# Designing a minibinder for an archaeal DUF429 protein

Lysine and arginine make for a complicated binding site. Their tips are charged, their stems are greasy, and they move. On this target, a DUF429 domain-containing protein from Archaea, they surround a patch of aromatic residues and prolines, so a binder faces two kinds of chemistry side by side.

Target sequence: MYFVGIDLSWKKRPMKTAIVILTDLLKIFSCSLVTDDAEIIEAIKNLPECIVAIDAPLVVNNKYGKRKCDALIHRKYNIPSLPANLSWFNRVFNGARGVKLLKKLEKMGFKLVDNSKDIHKKSVIEVYPFASWKLLLNQVPKYKKGKKEERKNAIEFMKKRLEDIGIFLPSGINDDILDAAISAYTAYFFYFYPDRCKVVGNLKDGFIVLPFF

Starting binder: DEEEREEKRERFRKMARKNRKKLKKRRDDDDDDDEEDVSIFEKSFRYFDEYFEKHGNFDEDDINYFFNFLNHYFF

This is the structural model for those sequences.
Amino acid sequence: MYFVGIDLSWKKRPMKTAIVILTDLLKIFSCSLVTDDAEIIEAIKNLPECIVAIDAPLVVNNKYGKRKCDALIHRKYNIPSLPANLSWFNRVFNGARGVKLLKKLEKMGFKLVDNSKDIHKKSVIEVYPFASWKLLLNQVPKYKKGKKEERKNAIEFMKKRLEDIGIFLPSGINDDILDAAISAYTAYFFYFYPDRCKVVGNLKDGFIVLPFF
Amino acid sequence: DEEEREEKRERFRKMARKNRKKLKKRRDDDDDDDEEDVSIFEKSFRYFDEYFEKHGNFDEDDINYFFNFLNHYFF
């Protein structure tokens, strides 16, 4: 079983989507920055068995406001989340990239899984890397914002915390790779420790898998 | 009531001005800053400002979620 973490970029700039693939021994199978959905598909198409964890809304059926899962996570865990709705995505981003990617993966036989008992060879889950980091670290350092040196120090701290788990990322990584890595580790945790995970939401309205490490 | 809604809308606009200044400052200091970030911010701000005006009823939680999103993903 391979564990794929995708930090899916909403930006048009190249090389902003991160992919990390872990083995069942937490070894790095691959670690890359890519641009297009075709590159994502190329990275995973030959894996015999995988769970793909994606940092993006994969189900968006509300025209306005927030998804029920996003509101619940904020209310229960004080973790802010994306104001995902159809009106905003269509107006600002020309649609939801995560929803489009999911449809492409479904054509390859992948399915959304909101229960660990339903995990199979080609499973997809939605994850939230900031929430996973907060659950791992309690206080998340400023790895995405602030001065360049401050971000570099935060990234090295977070990289070391993954090393304590047994995940050894290459040198010179950025915040996008860190988010892809914790996303892959969330999929690993959902597969091996499902009783310590919470699925907030459902297949109809959207859901997020939270790992309580 | 109308006075409370206008106060909430003015808080939203004040927060947007603050975050716009932060975004312009980051553009000068960071490799990841670009015109796309500014465009996404301005489109998102206009969308939510129009939403709040049109519906006439906003939840302070929606304002906080919007700016928490901007701070998390753009700043």

The binder has 75 residues, with an acidic loop after its first helix and with helices 2 and 3 lying against the target. All structures and effects on binding described here are computed, not measured in a laboratory. Each round is compared with the parent, the best design up to that point.

## Round 1: D to W at position 31

Under D to W at position 31, predicted affinity hardly moves. The binder's D31 sits in the acidic loop and only grazes the target's R13. The tryptophan variant has no reliable pose, so contacts cannot explain the tie, and the parent stays.

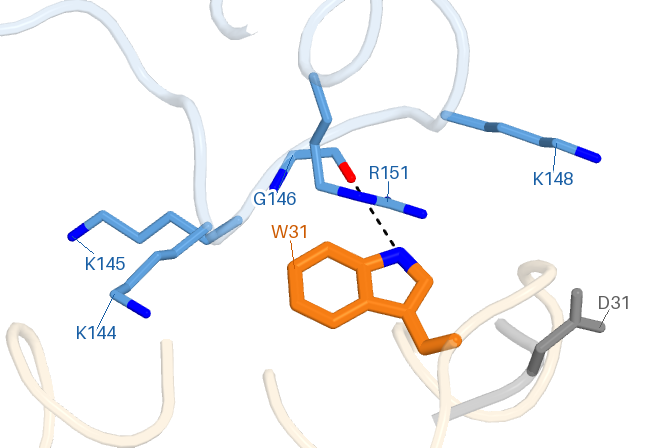
D to W at position 31 near the target's K144, K145, K148 and R151, with the old side chain gray, the new one orange and target residues blue. Throughout, dashed lines are the polar contacts of just the one model drawn; the description keeps to bonds found in a majority of the models.

## Round 2: D to E at position 61

If D to E at position 61 is introduced, the predicted verdict is a large improvement. On helix 3, D61 brushes the target's K66, while the longer E61 brushes both K66 and R75. Elsewhere, the binder's H55 now rests on the target's Y64, and the binder's Y73 meets S81 and hydrogen bonds to Y128.

Extra reach plausibly suits an acid facing basic residues, but such light contact hardly explains the size of the gain. This variant becomes the parent.

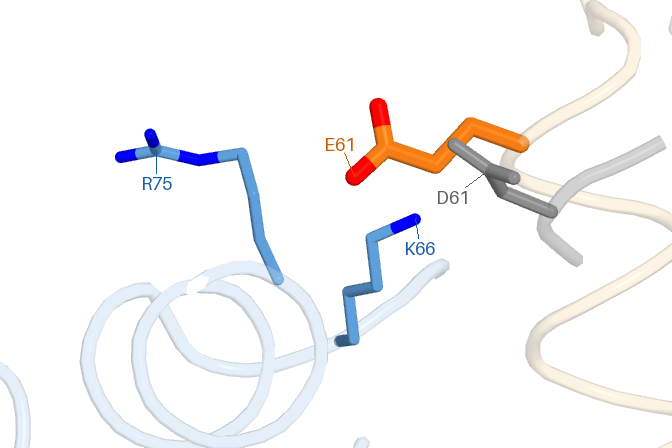
D to E at position 61, with the target's K66 and R75.

## Round 3: H to F at position 72

With H to F at position 72 installed, the design is predicted to be an equivalent binder. Either ring lies against the target's P80 and F130, suggesting that this helix 3 position offers a flat surface and has little use for histidine's nitrogens. The parent is kept.

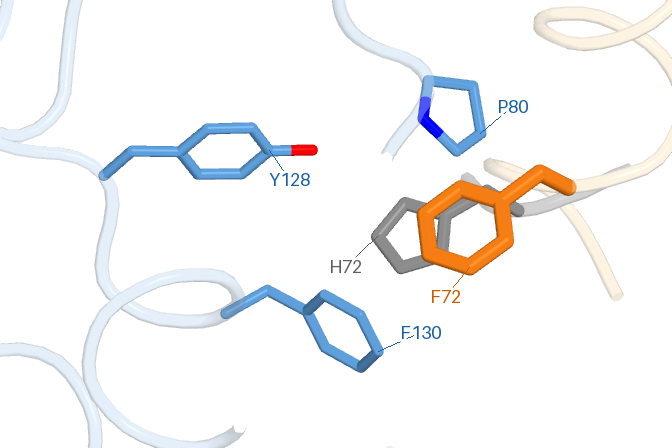
H to F at position 72, with the target's P80, Y128 and F130.

## Round 4: Y to D at position 65

Y to D at position 65 makes the design bind much worse in the model. From helix 3, Y65 spreads across the target's K66, D70, H74, S81, L82 and P83, and hydrogen bonds to the L82 backbone. Aspartate reaches only K66, forming a salt bridge, and the binder's H55 also leaves the target's Y64. In this parent, the new charge pair apparently cannot repay the lost packing, and Y65 stays.

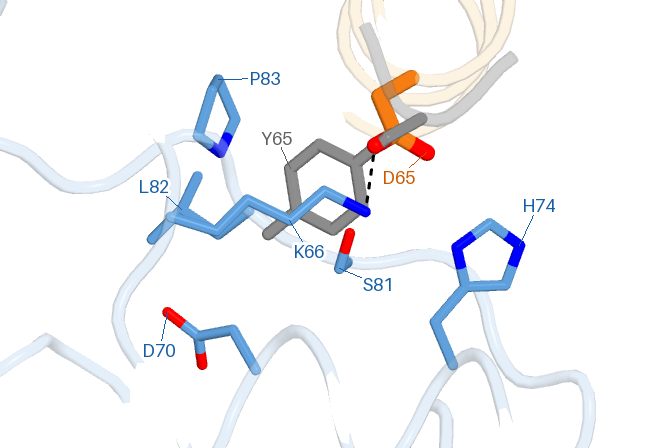
Y to D at position 65, with the target's K66, H74, L82 and P83.

## Round 5: D to E at position 33, E to W at 36, F to H at 74

Together, D to E at position 33, E to W at 36 and F to H at 74 give a large predicted impairment. In the parent, the loop residue D33 pairs with the target's K11, R13 and K16. E36 on helix 2 hydrogen bonds to the backbone of the target's K12 and R13, and F74 on helix 3 leans on its W10.

The variant cannot be placed reliably and is dropped. Tryptophan lacks the carboxylate for those backbone bonds, and histidine is more polar than phenylalanine, but neither can be singled out.

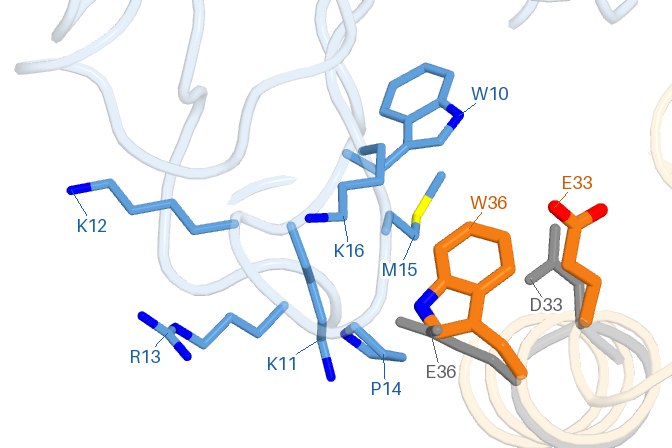
E to W at position 36 and D to E at 33, with the target's W10, K11, K12, R13 and K16.

## Round 6: K to I at position 43

Under K to I at position 43, predicted affinity falls sharply. The binder's K43, on helix 2, lies against the target's V92. Isoleucine looks like a natural partner for valine, yet no dependable pose emerges, and the parent stands.

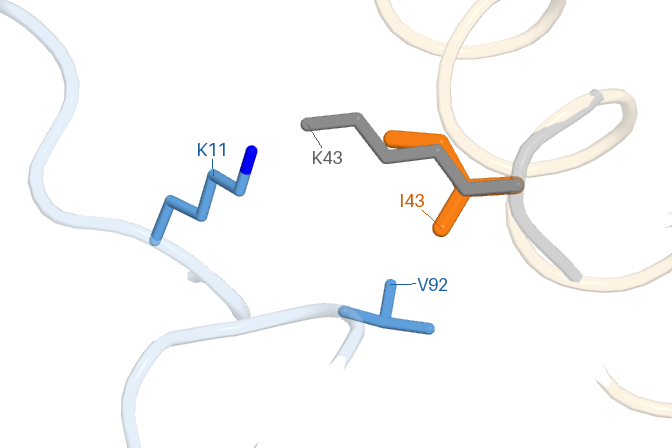
K to I at position 43, with the target's K11 and V92.

## Round 7: K to Y at position 43

If K to Y at position 43 is introduced, the model's verdict is severe impairment. The pose is again uncertain, and the variant is discarded. Since both a branched side chain and a ring fail, lysine's flexible stem may fit V92 better, or its charge may support the binder's own helix.

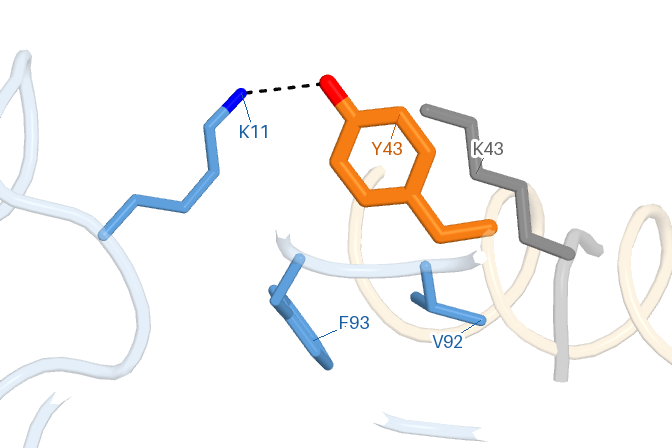
K to Y at position 43, with the target's K11, V92 and F93.

## Round 8: F to Y at position 66, Y to L at 73, F to V at 75

With F to Y at position 66, Y to L at 73 and F to V at 75 installed, the design is predicted to be a far inferior binder. On helix 3, F66 covers the target's P83, while Y73 touches W10, S81 and L82 and hydrogen bonds to Y128. The terminal F75 skims the target's K142 and K145.

Leucine cannot supply tyrosine's hydrogen bond, but without a trustworthy pose or separate tests the cause remains open. None of these substitutions is kept.

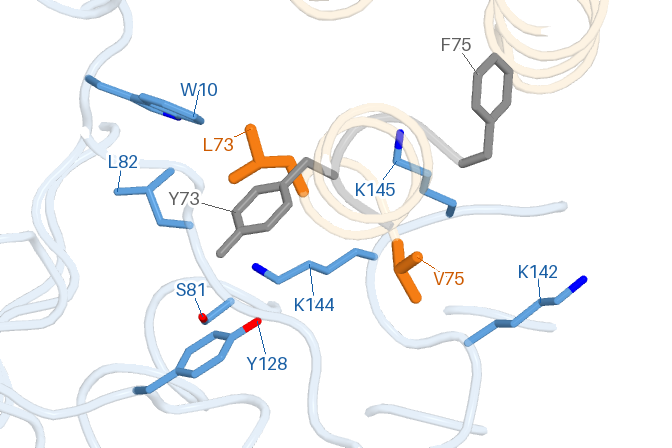
Y to L at position 73 and F to V at 75, with the target's W10, L82, Y128 and K145.

## Round 9: E to L at position 61

E to L at position 61 makes the design bind much worse by prediction, and leaves its placement uncertain. Leucine puts a hydrocarbon where the binder's acid approached the target's K66 and R75. Read alongside round 2, this suggests that both charge and reach matter, even for a glancing contact. E61 stays.

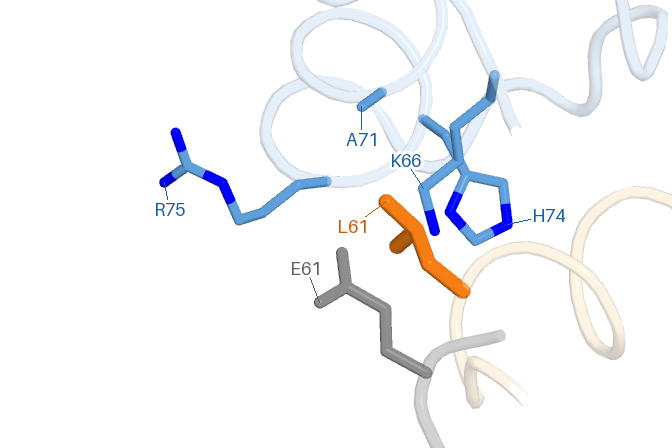
E to L at position 61, laid onto the parent's pose, with the target's K66, H74 and R75.

## Round 10: Y to P at position 47

For Y to P at position 47, the forecast is a large impairment. The binder's Y47 hydrogen bonds to the target's N85 and S87 and nestles against W88 and R91. Proline removes both ring and hydroxyl and may also kink helix 2. No convincing complex is found, so the parent is retained.

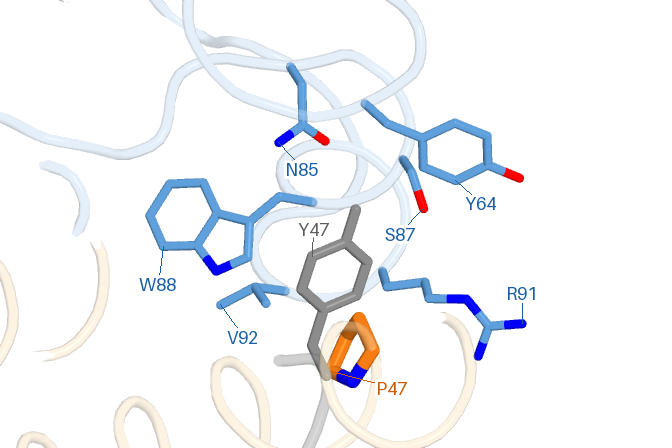
Y to P at position 47, with the target's N85, S87, W88 and R91.

## Round 11: D to Y at position 32

Under D to Y at position 32, computed affinity drops steeply. The binder's D32 holds the target's R13 through a salt bridge, packing and a backbone hydrogen bond. Tyrosine cannot pair charges with arginine, a plausible cause, although the variant's pose is too uncertain to confirm it. D32 remains.

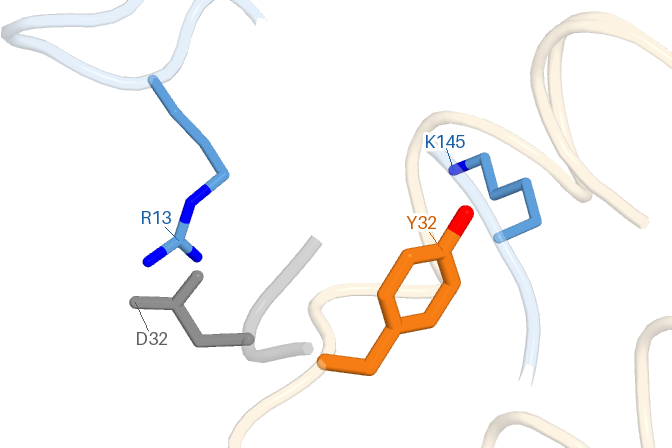
D to Y at position 32, laid onto the parent's pose, with the target's R13 and K145.

## Round 12: D to F at position 33, Y to D at 65, Y to M at 73

If D to F at position 33, Y to D at 65 and Y to M at 73 are introduced, the expected verdict is heavy impairment. The set removes an acid facing the target's K11, R13 and K16, along with the tyrosines that contact L82. Y to D at 65 already fares badly alone in this parent, so little can be concluded about its companions. The variant has no reliable pose and is set aside.

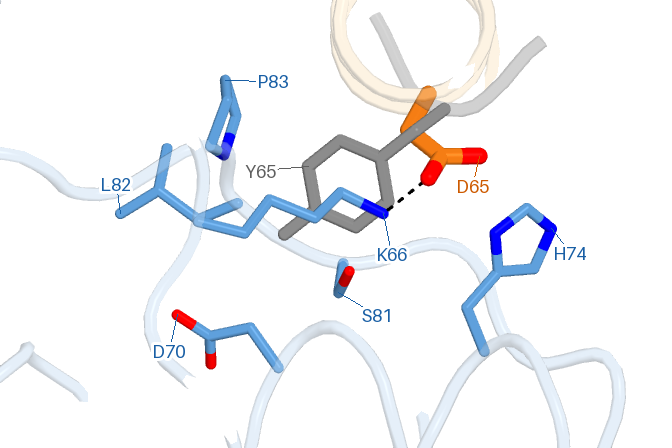
Y to D at position 65 in the combined variant, with the target's K66, H74, L82 and P83.

## Round 13: D to F at position 33, N to D at 68, F to L at 75

With D to F at position 33, N to D at 68 and F to L at 75 installed, the design is predicted to be a superior binder. F33 gives up aspartate's salt bridges and finds no lasting partner, but the binder's D34 now pairs with the target's R13. On helix 3, D68 keeps asparagine's hydrogen bond to the target's H74 and its contact with P80. L75 only skims K145.

The binder's R26 also gains a hydrogen bond to the target's K144 backbone. The acidic loop seems able to swap partners, and extra negative charge on helix 3 may suit this basic site, but no substitution can take individual credit. All three enter the new parent.

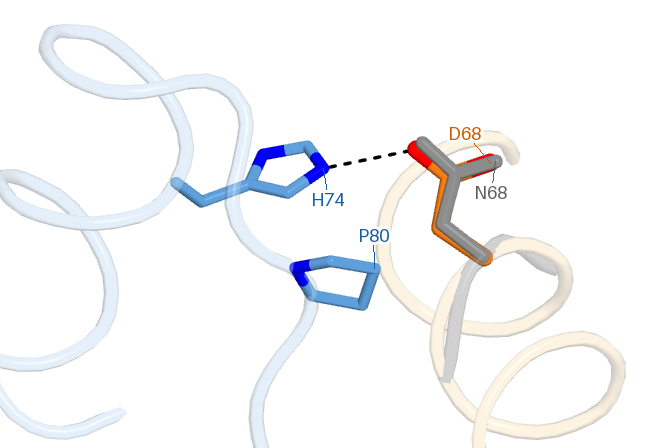
N to D at position 68, with the target's H74 and P80.

## Round 14: D to E at position 37, F to L at 58, Y to T at 65

D to E at position 37, F to L at 58 and Y to T at 65 together make the design bind much worse in the model. E37, on helix 2, preserves the salt bridge to the target's K11, and loop position 58 has no lasting target contact either way. T65 hydrogen bonds to the target's K66 and touches P83, but loses the rest of tyrosine's footprint.

Nearby, salt bridges from the binder's E61 to R75 and D62 to K66 disappear. Position 65 is a suspect, though it is not isolated here. The parent is unchanged.

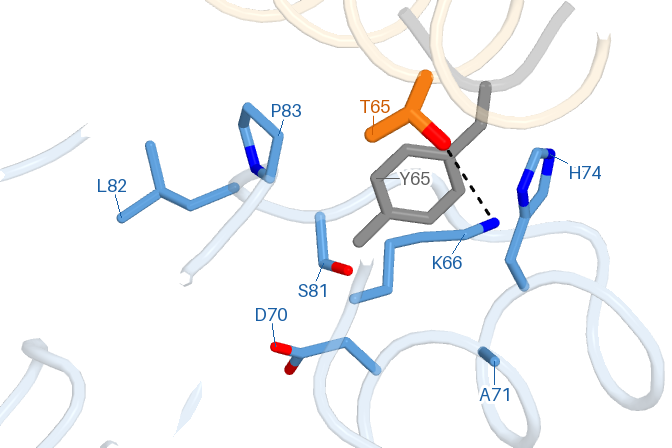
Y to T at position 65, with the target's K66, H74, L82 and P83.

## Round 15: D to E at position 29, F to K at 69, Y to K at 73

The outlook for D to E at position 29, F to K at 69 and Y to K at 73 is a large predicted impairment. The pose shifts. On helix 1, position 29 loses a faint contact with the target's G146. The binder's F69 had covered W10, L82, P83 and W88, whereas K69 reaches only L82. K73 loses the hydrogen bond to Y128 and ends up beside the target's like-charged R13.

Putting positive charges onto a nonpolar patch ringed by basic residues probably costs both packing and electrostatics. The set is not carried forward.

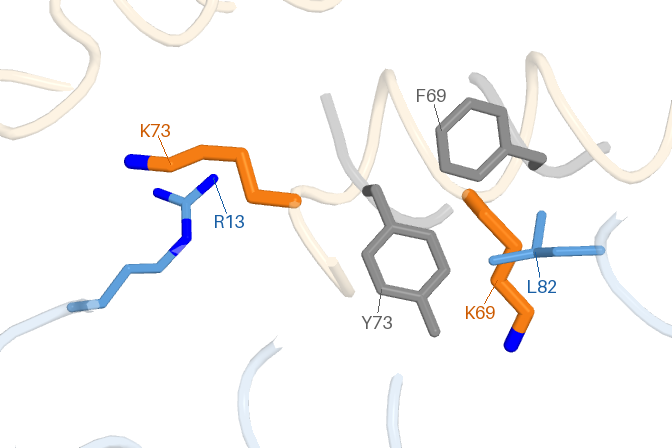
F to K at position 69 and Y to K at 73, with the old binder laid onto the new pose beside the target's R13 and L82.

## Round 16: H to F at position 72

Under H to F at position 72, now in the updated parent, predicted affinity stays about level. Both rings contact the target's P80 and F130, and the binder's backbone hydrogen bond to K145 survives. As in round 3, the rings appear interchangeable, and H72 stays.

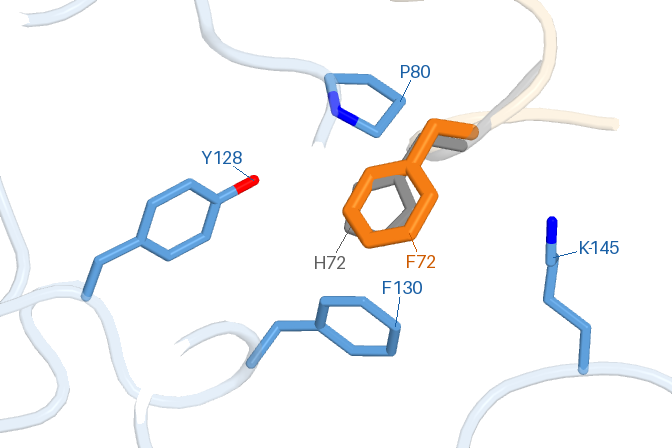
H to F at position 72, with the target's P80, F130 and K145.

## Round 17: Y to D at position 65

If Y to D at position 65 is introduced into this parent, the predicted verdict is improvement. Tyrosine's broad packing is lost again, but this time D65 both pairs with the target's K66 and hydrogen bonds to H74, which the binder's D68 releases. Farther away, the binder's D31 gains a salt bridge to K148 and its F41 meets W10.

This parent differs from that of round 4 only at positions 33, 68 and 75. Those changes may permit a seating in which aspartate serves both K66 and H74, though which of them matters is unknown. The variant becomes the parent.

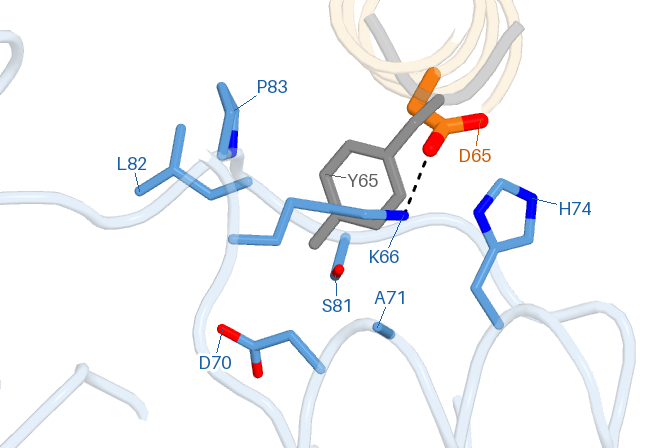
Y to D at position 65, with the target's K66, H74, L82 and P83.

## Round 18: F to L at position 12

With F to L at position 12 installed, the design is predicted to be a much inferior binder. This helix 1 position has no lasting target contact with either side chain, so direct contacts do not explain the result. The binder's F41 leaves the target's W10 and its N71 loses a backbone hydrogen bond to K145, perhaps because the smaller residue alters the binder's internal packing. F12 is kept.

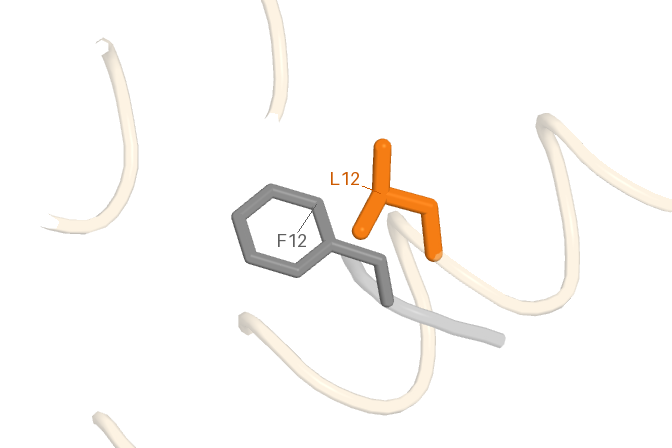
F to L at position 12, with no target residue close enough to be drawn.

## The resulting design

The best design comes from round 17. It carries D to F at position 33, D to E at 61, Y to D at 65, N to D at 68 and F to L at 75. It is predicted to bind far better than the start, and its interface is modelled with confidence.

Its sequence: DEEEREEKRERFRKMARKNRKKLKKRRDDDDDFDEEDVSIFEKSFRYFDEYFEKHGNFDEEDINDFFDFLNHYFL

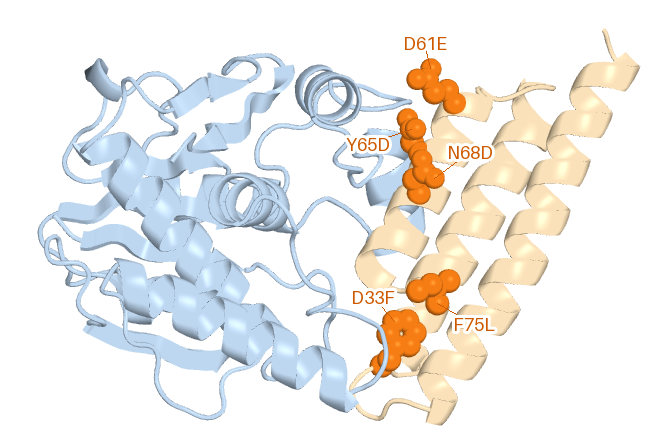
The whole complex, with the target pale blue, the binder pale orange and side chains that differ from the start as orange spheres.

## What this target wants from a binder

The predictions favor an aromatic center with an acidic border. In the center, the binder's Y47 lies on the target's S87, W88 and R91, F66 on P83, and F69 on W10 and L82. I40, F41 and F74 also surround W10, while Y73 hydrogen bonds to Y128. Position 72 takes either histidine or phenylalanine against P80 and F130. Several of these assignments rest on modelled contacts or grouped substitutions alone.

Around the border, the binder's D30 and D32 pair with the target's R151, D31 with K148, D34 with R13, D37 with K11 and E50 with R91, while E36 binds the backbone of K12 and R13. Glutamate is favored over aspartate or leucine at binder position 61. Position 65 depends on its background: tyrosine is favored before the changes at 33, 68 and 75, and aspartate, engaging the target's K66 and H74, after them.

The predictions argue against lysines replacing the central rings, proline at 47, tyrosine at 32, and isoleucine or tyrosine in place of K43. They also favor keeping F12, even though it makes no steady contact with the target.